# Varying a minibinder against a Bacillus peptide ABC transporter ATP-binding protein

The target is a peptide ABC transporter ATP-binding protein from Bacillus.

Target sequence: MKQKVQYDYLFEDELSKNVINDLGGQFKLIFDDFDKNGYLTIYQNKKELEMFLGNHVTTTELANEFTSDYFSTNKNYKVTYKSKPSLFNYERPRTVTKVKKGLFLVKQNDLILEFKYVPEIDGFRISEITYLK

Starting binder sequence: MVEVFKQVLRRKEEVVERAAARSGLDFYDRLVLKHDFRKAAIRAFREYLPEARAEGADDSEEDLEEARRVLREKLSRLYDLFEEAVRRVRRRRQ

Modelled complex:
């Protein structure tokens, strides 16, 4: 049985630019993937979108919250958005603040993304989105 | 020995980043494949370290040089798998 404790948290204090851009940028890309009719083109349904977010971008809780807040499924099982929030732009400057070990805030304009280290995947995920208006 | 792995991984991930950017895949598929590469690399290190310690390796300069060489080779093979995965996903998307 492999001992997990010795290798846990290898990257807990290393929130890289690439991770910020890759994860933060997904929200804008999701809204860029709707067709002329306002339907999501990459994922067949809202659950697939939620699963992608929870597996690769956010914590599971935020994935559920975000998809519930901003998307709906119409009678033809197509996904459309209810509203479009402020979105992180990975091509623009931002401020990165370490709150504590494994917890970072990334601020861009009126948007704050919280990045939390998740031991189970040895990596960061976005755990909270705050809009300052 | 952890610091050696981190250095090797950072270098190889720069190569992965460039390959992903030129792959022609959309940003979603690139993210998934990059995450798969990193996960496999960390797994390879977690398997390597106990085997090296069982053979008597410590953090001497000689053992760190050997670890660097071995880990570079392992990550190069994982990179080959990453490139193969890029081609497989590209075919599926056509």
């Amino acid at each position: 049985m492999k001992q997990k404790v010795q290798y846990d948290y290898l990257f807990e204090d290393e929130l890289s630019k690439n991770v910020i851009n890759d994860l933060g940028g997904q929200f804008k890309l999701i809204f860029d993937d709707f067709d002329k009719n306002g339907y999501l083109t990459i994922y067949q349904n809202k659950k697939e979108l939620e699963m992608f977010l929870g597996n690769h971008v956010t914590t599971t809780e935020l994935a559920n919250e975000f998809t519930s807040d901003y998307f709906s499924t119409n009678k033809n099982y197509k996904v459309t958005y209810k509203s479009k929030p402020s979105l992180f732009n990975y091509e623009r400057p931002r401020t990165v603040t370490k709150v504590k070990k494994g917890l970072f805030l990334v601020k861009q304009n009126d948007l704050i993304l919280e990045f939390k280290y998740v031991p189970e995947i040895d990596g960061f995920r976005i755990s909270e989105i705050t809009y300052l208006k | 020995m952890v610091e050696v792995f981190k250095q090797v991984l950072r270098r190889k991930e720069e190569v992965v980043e460039r390959a992903a950017a030129r792959s022609g895949l959309d940003f979603y598929d690139r993210l998934v494949l990059k995450h798969d590469f990193r996960k496999a690399a960390i797994r390879a290190f977690r398997e390597y370290l106990p085997e090296a310690r069982a053979e008597g390796a410590d953090d001497s300069e000689e053992d760190l040089e050997e670890a660097r060489r071995v880990l570079r080779e392992k990550l190069s093979r994982l990179y080959d798998l990453f490139e193969e995965a890029v081609r497989r996903v590209r075919r599926r998307r056509q």

All structures and effects described here come from computation, not from experiment.

## Mutant 1: H35Y

Each mutant is compared with its parent, the best design so far, which is initially the starting binder. H35, on binder helix 2, lies against target H56 and hydrogen-bonds to it. The predicted binding outcome for H35Y is a large loss.

The mutant cannot be placed reliably on the target, so its contacts are unknown. Tyrosine can also form hydrogen bonds, but its larger ring and more distant polar group probably fit this site poorly. H35 stays.

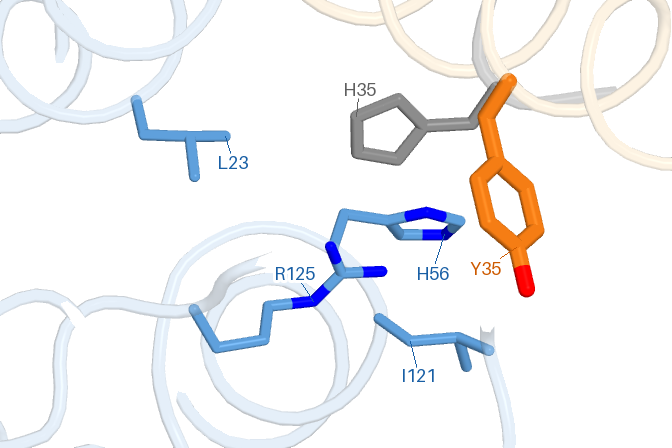
H35Y near target L23, H56, I121 and R125, with the old side chain in gray, the new one in orange and target residues in blue. Dashes in these pictures mark polar contacts in a single prediction; the text counts only contacts that most of the models share.

## Mutant 2: L9K

L9, on binder helix 1, rests against target F11. With L9K in place, predicted binding is weaker than for the parent.

No dependable model of the complex emerges. A charged amine is likely a poor substitute for a nonpolar side chain covering this phenyl ring, and leucine is retained.

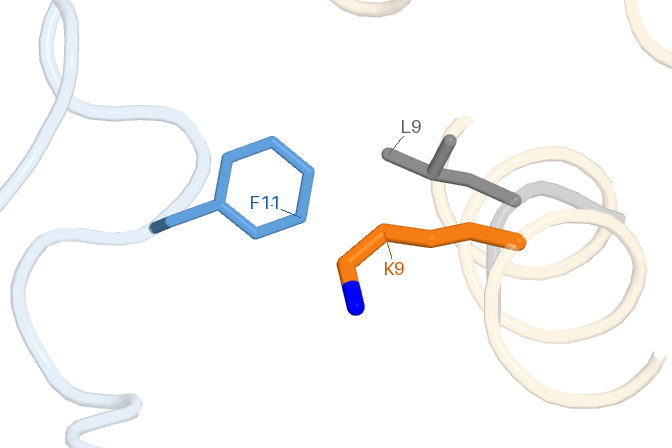
L9K beside target F11, with the mutant superimposed on the parent's pose.

## Mutant 3: R43Q

R43, on binder helix 2, makes no lasting contact with the target. Think of R43Q as a neutral mutation for predicted binding.

Glutamine also finds no steady partner, so simply removing this positive charge appears to matter little. The parent is unchanged.

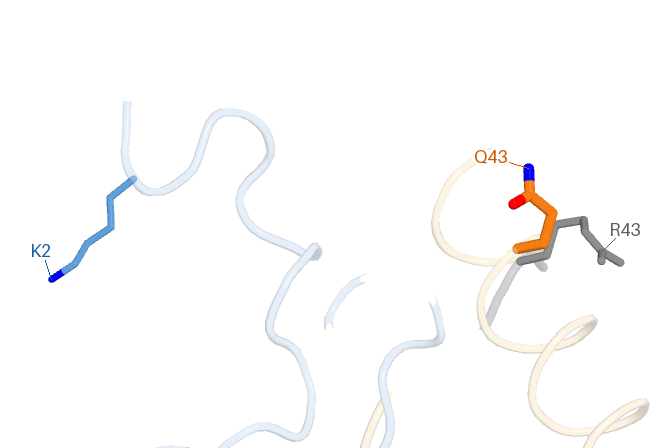
R43Q, shown with target K2.

## Mutant 4: K6F

K6, on binder helix 1, touches target L10 and F11, hydrogen-bonds to the backbone of that L10 and forms a salt bridge with target E14. K6F seems to diminish computed affinity.

The bound arrangement becomes uncertain. Phenylalanine offers nonpolar surface but can supply neither of the lysine's polar interactions, which probably explains the loss. K6 stays.

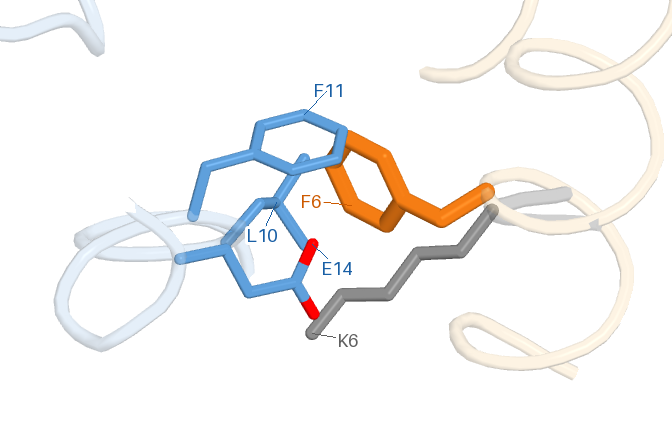
K6F overlaid on the parent's pose, with target L10, F11 and E14.

## Mutant 5: R38V and I42M

On binder helix 2, R38 and I42 both contact target F11, and the isoleucine also meets target D122. The double mutant's modelled grip on the target is far looser than the parent's.

There is no trustworthy complex to inspect. Reshaping two side chains a turn apart may disrupt the surface that receives F11, and valine is less favorable in a helix, but neither mutation can be blamed alone. Both are dropped.

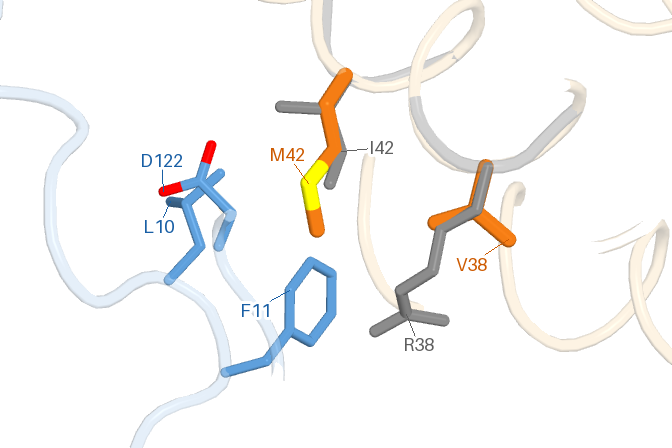
R38V and I42M overlaid on the parent's pose, with target L10, F11 and D122.

## Mutant 6: L9F and R38Q

Binder L9 and R38 reach target F11 from helices 1 and 2, respectively. Relative to the parent, the predicted outcome for L9F with R38Q is a wash.

F9 maintains the contact with F11, Q38 hydrogen-bonds to the backbone of target D122, and binder I42 now meets target L10. Taken with L9K, this suggests that position 9 needs nonpolar character more than an exact shape, although the second mutation clouds the comparison. Neither is kept.

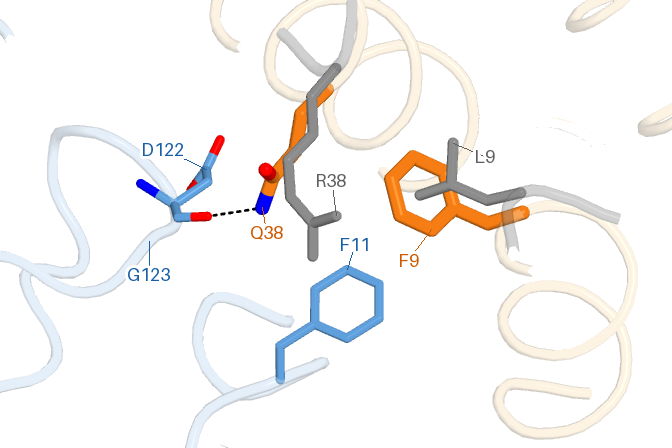
L9F and R38Q with target F11, D122 and G123.

## Mutant 7: F5L

F5, on binder helix 1, only grazes target F11. With F5L in place, binding is predicted to be weaker than for the parent.

The mutant has no well-defined position on the target, and so light an original contact does not explain the loss. The ring may help support the binder's own helices. F5 stays.

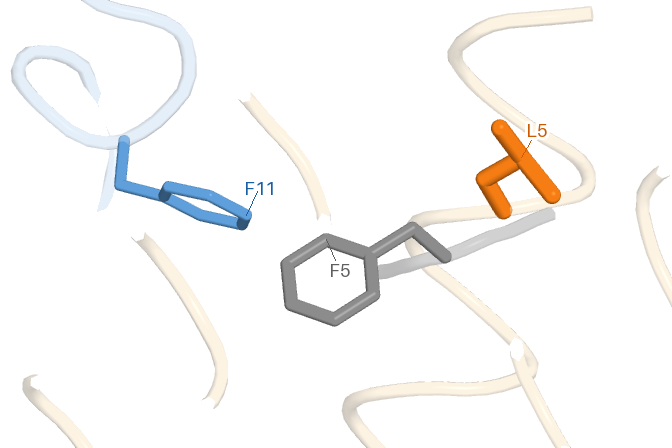
F5L beside target F11.

## Mutant 8: Y28P

Y28, near the start of binder helix 2, contacts target L29, I30, D33, I42, Y43 and F52. It also hydrogen-bonds to D33 and to the backbone of L29 and I30. Think of Y28P as an upgrade to predicted binding.

P28 gives up those hydrogen bonds and nestles against only target I42, Y43 and F52. Proline is often well tolerated in a helix's first turn, and its compact ring may suit this hydrophobic patch while stiffening the backbone. A longer list of contacts need not mean a better design. Y28P joins the parent.

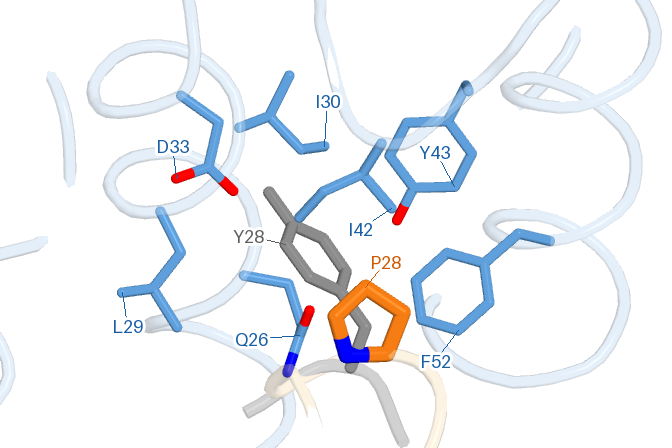
Y28P among target L29, I30, D33, I42, Y43 and F52.

## Mutant 9: I42T

The binder's own I42, on helix 2, sits against target F11 and D122. I42T seems to leave computed affinity intact.

Threonine only skims target L10, F11 and D122, and the salt bridge from binder K6 to target E14 disappears. Close packing at position 42 thus appears dispensable, and that bridge may be only part of what K6 provides. The mutation is not adopted.

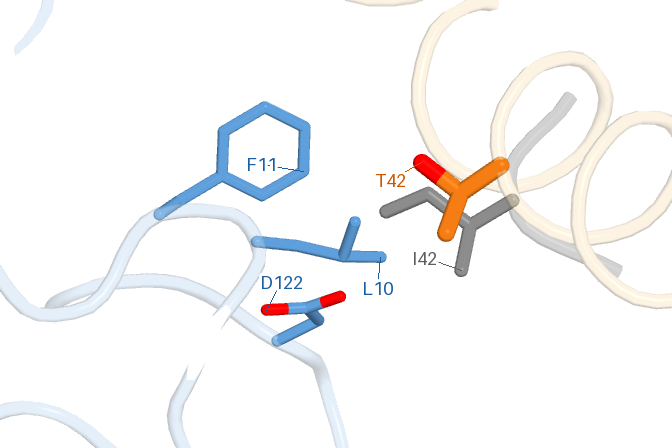
Binder I42T with target L10, F11 and D122.

## Mutant 10: R46K and L49F

In the current parent, R46 on helix 2 hydrogen-bonds to the backbone of target Y7 and forms a salt bridge with target D122. Binder L49, a turn later, has no steady partner. The double mutant's predicted grip is no tighter or looser than before.

K46 loses both polar interactions and leans on Y7, which binder F45 now also contacts and F49 brushes. The added packing may offset the polar losses. The parent stands.

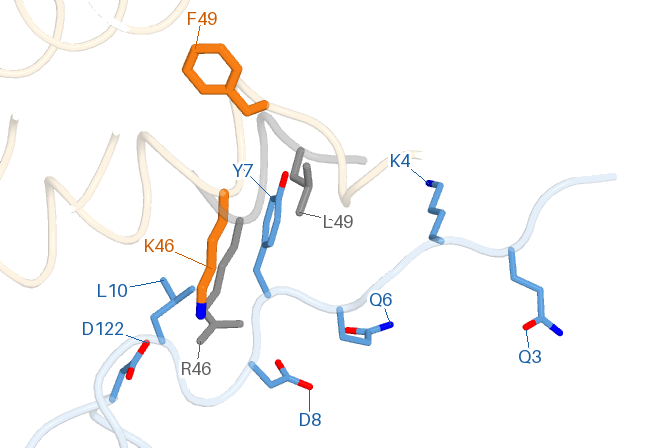
R46K and L49F with nearby target residues, including Y7, D8, L10 and D122.

## Mutant 11: R43E

R43, on binder helix 2, still lacks a stable contact with the target. The computed binding outcome for R43E, set against the parent, is a gain.

E43 has no steady partner either, so contacts do not explain the result. Since uncharged glutamine makes little difference in the earlier parent, the negative charge may be what helps, perhaps by easing repulsion within this arginine-rich binder. R43E is carried forward.

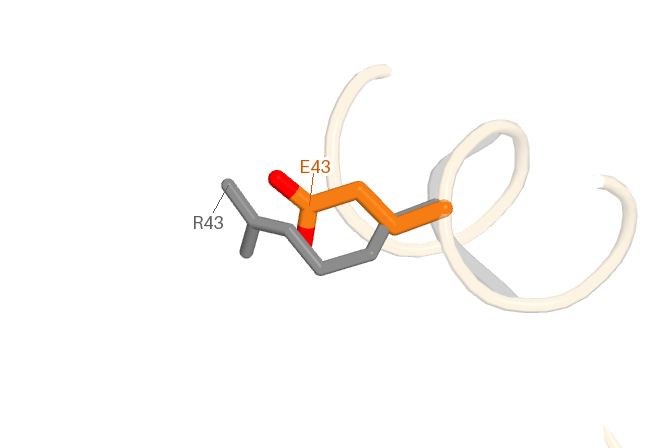
R43E, with no target residue near enough to be drawn.

## Mutant 12: R38Q

R38, on binder helix 2, lies against target F11. With R38Q in place, this time alone, predicted binding is about the same as for the parent.

Glutamine scarcely reaches F11, while binder F5 and I42 pick up contacts with target L10. These neighbors may compensate, and the arginine's charge seems unnecessary. The parent keeps R38.

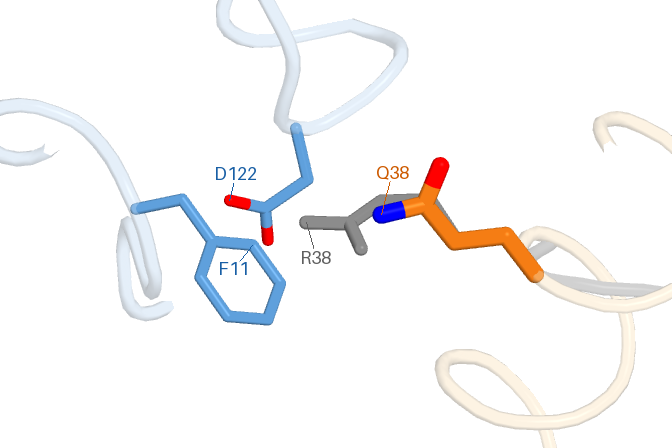
R38Q with target F11 and D122.

## Mutant 13: H35Q and P50Y

On binder helix 2, H35 touches and hydrogen-bonds to target H56, while P50 makes glancing contact with target Y7. Think of H35Q with P50Y as a predicted upgrade to binding.

Q35 preserves the histidine's interactions and adds a hydrogen bond to the H56 backbone. Y50 makes no persistent target contact. Elsewhere, binder R46 gains a hydrogen bond to the backbone of target D8, and binder K6 loses its packing against target L10. Flexible glutamine may engage H56 better, and removing a proline may steady the helix, but the credit cannot be divided. Both mutations enter the parent.

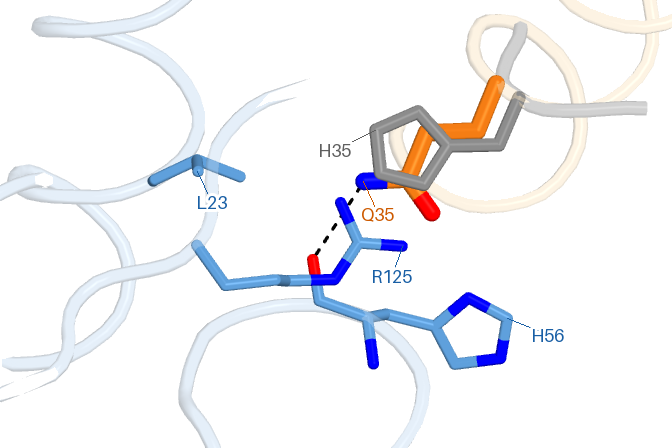
H35Q with target L23, H56 and R125.

## Mutant 14: Q35T

Binder Q35 now rests on target H56 and hydrogen-bonds to both its side chain and its backbone. The Q35T mutant's predicted grip is much looser than the parent's.

T35 holds no steady target contact. Binder K6 also stops packing against target E14, and binder R46 loses its bond to target D8. Threonine is polar but probably too short to reach H56. Q35 stays.

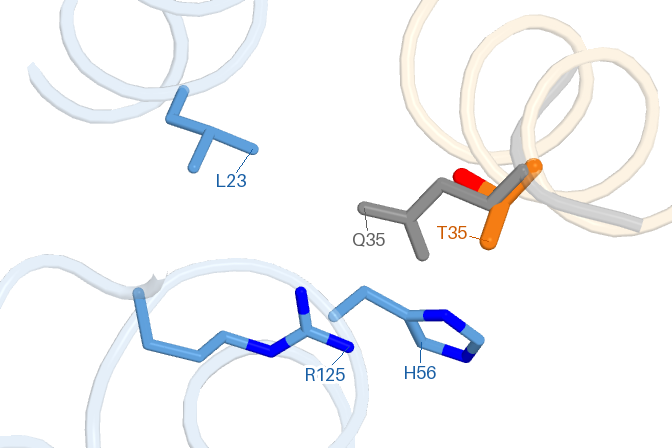
Q35T with target L23, H56 and R125.

## Mutant 15: V32S

V32, a turn before Q35 on binder helix 2, also contacts target H56. Against the parent, the modelled binding outcome for V32S is a wash.

The smaller, polar serine only brushes H56, suggesting that the valine's packing contributes little in this parent. The mutation is not carried forward.

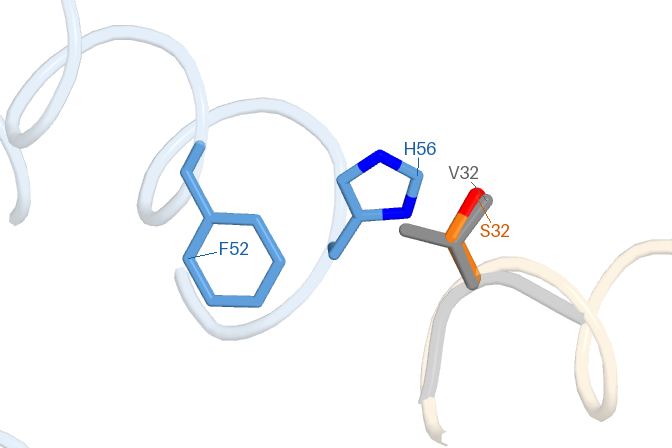
V32S with target F52 and H56.

## Mutant 16: Q35I

Q35I puts a hydrocarbon side chain in place of the binder amide that hydrogen-bonds to target H56. With this mutation, binding is expected to be far weaker than for the parent.

I35 still touches H56 but forms no hydrogen bonds to it. Binder F5, K6 and P28 also lose their packing against target F11, E14 and Y43, respectively. Together with the tyrosine and threonine mutants, this suggests that position 35 needs a polar group at a suitable reach. Glutamine is retained.

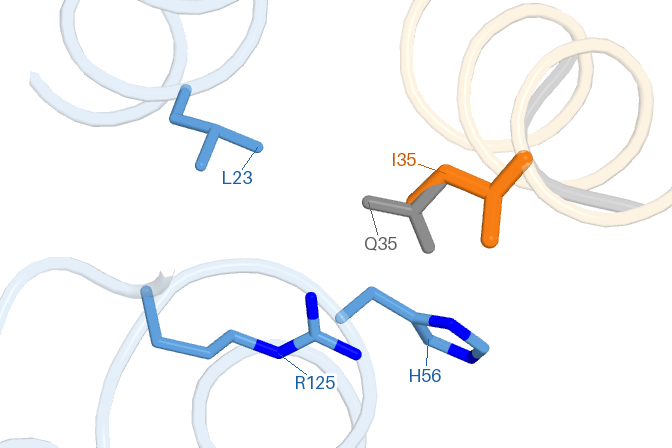
Q35I with target L23, H56 and R125.

## Mutant 17: E17N

E17, on binder helix 1, holds its negative charge close to that of target D22. E17N seems to leave predicted affinity intact.

Asparagine removes the pairing of like charges and lightly touches target N18, while binder F5 and K6 lose their packing against target F11 and E14. Either the repulsion is mild or these losses may cancel its relief. E17 remains.

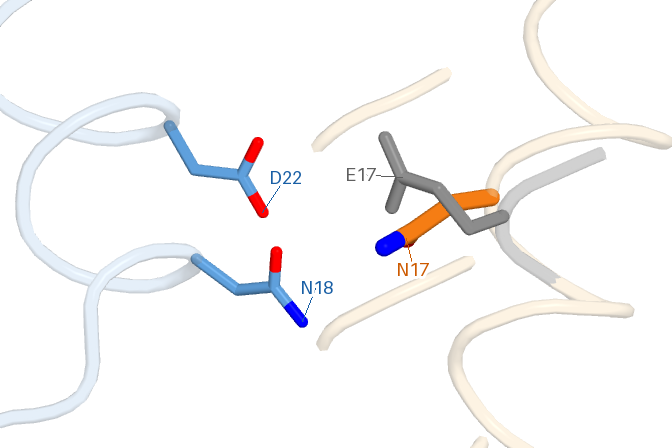
E17N with target N18 and D22.

## Mutant 18: R46Y

R46, on binder helix 2, hydrogen-bonds to the backbone of target D8 and pairs with the charge of target D122. Think of R46Y as a downgrade to modelled binding.

Y46 meets target L10 and hydrogen-bonds to D122, but the salt bridge and backbone bond are gone. Binder F5 and K6 again lose their packing against target F11 and E14. Because lysine is tolerated alongside L49F even without the bridge, a flexible, positive side chain may matter more than any one bond. R46 stays.

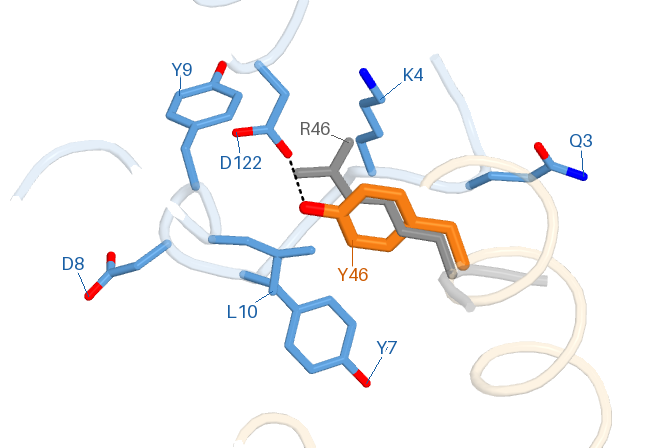
R46Y with nearby target residues, including Y7, D8, L10 and D122.

## Mutant 19: K6Y

K6, on binder helix 1, lies against target F11 and E14, forms a salt bridge with the latter and hydrogen-bonds to the backbone of target L10. K6Y seems to diminish computed affinity sharply.

The mutant yields no reliable bound structure. As with K6F, a rigid, uncharged ring probably cannot replace the flexible chain and terminal amine, even with a hydroxyl added. The parent is retained.

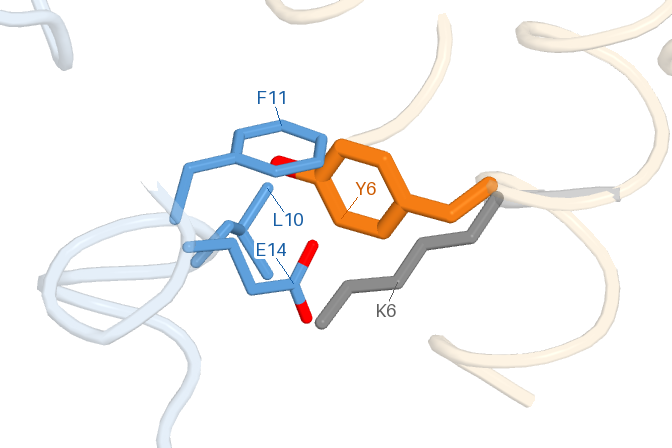
K6Y superimposed on the parent's pose, with target L10, F11 and E14.

## The resulting design

The best design of the series is mutant 13, which carries Y28P, H35Q, R43E and P50Y. It ranks far above the starting binder in predicted binding, and its interface is modelled with confidence.

Final binder sequence: MVEVFKQVLRRKEEVVERAAARSGLDFPDRLVLKQDFRKAAIEAFREYLYEARAEGADDSEEDLEEARRVLREKLSRLYDLFEEAVRRVRRRRQ

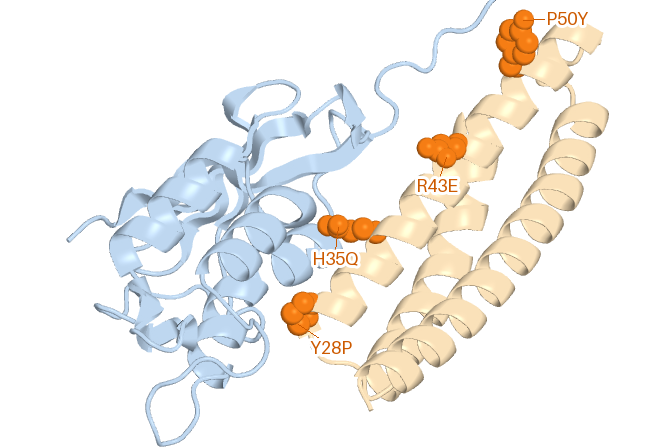
The final complex, with the target in pale blue, the binder in pale orange and the side chains that differ from the start as orange spheres.

## What this target wants from a binder

The predictions favor a hydrogen-bonding side chain of suitable reach at binder position 35, facing target H56. Histidine serves, and glutamine, introduced together with Y50, appears in the best design. Tyrosine, threonine and isoleucine all carry large predicted penalties. At position 28, compact proline is preferred to tyrosine against target I42, Y43 and F52. Nearby, binder F27 and L31 supply packing and K34 pairs with target D22, although these positions are untested.

Along the target loop bearing L10, F11 and E14, the predictions favor lysine at binder position 6, phenylalanine over leucine at 5 and a nonpolar residue at 9. Near target D8 and D122, they favor a flexible, positive side chain at 46. They argue against aromatic rings at 6, lysine at 9, tyrosine at 46 and the combination of V38 with M42.

Binder positions 17, 32, 38 and 42 each accept a smaller polar residue with little predicted change. At position 43, the predictions favor glutamate over arginine, even though neither makes a steady contact with the target.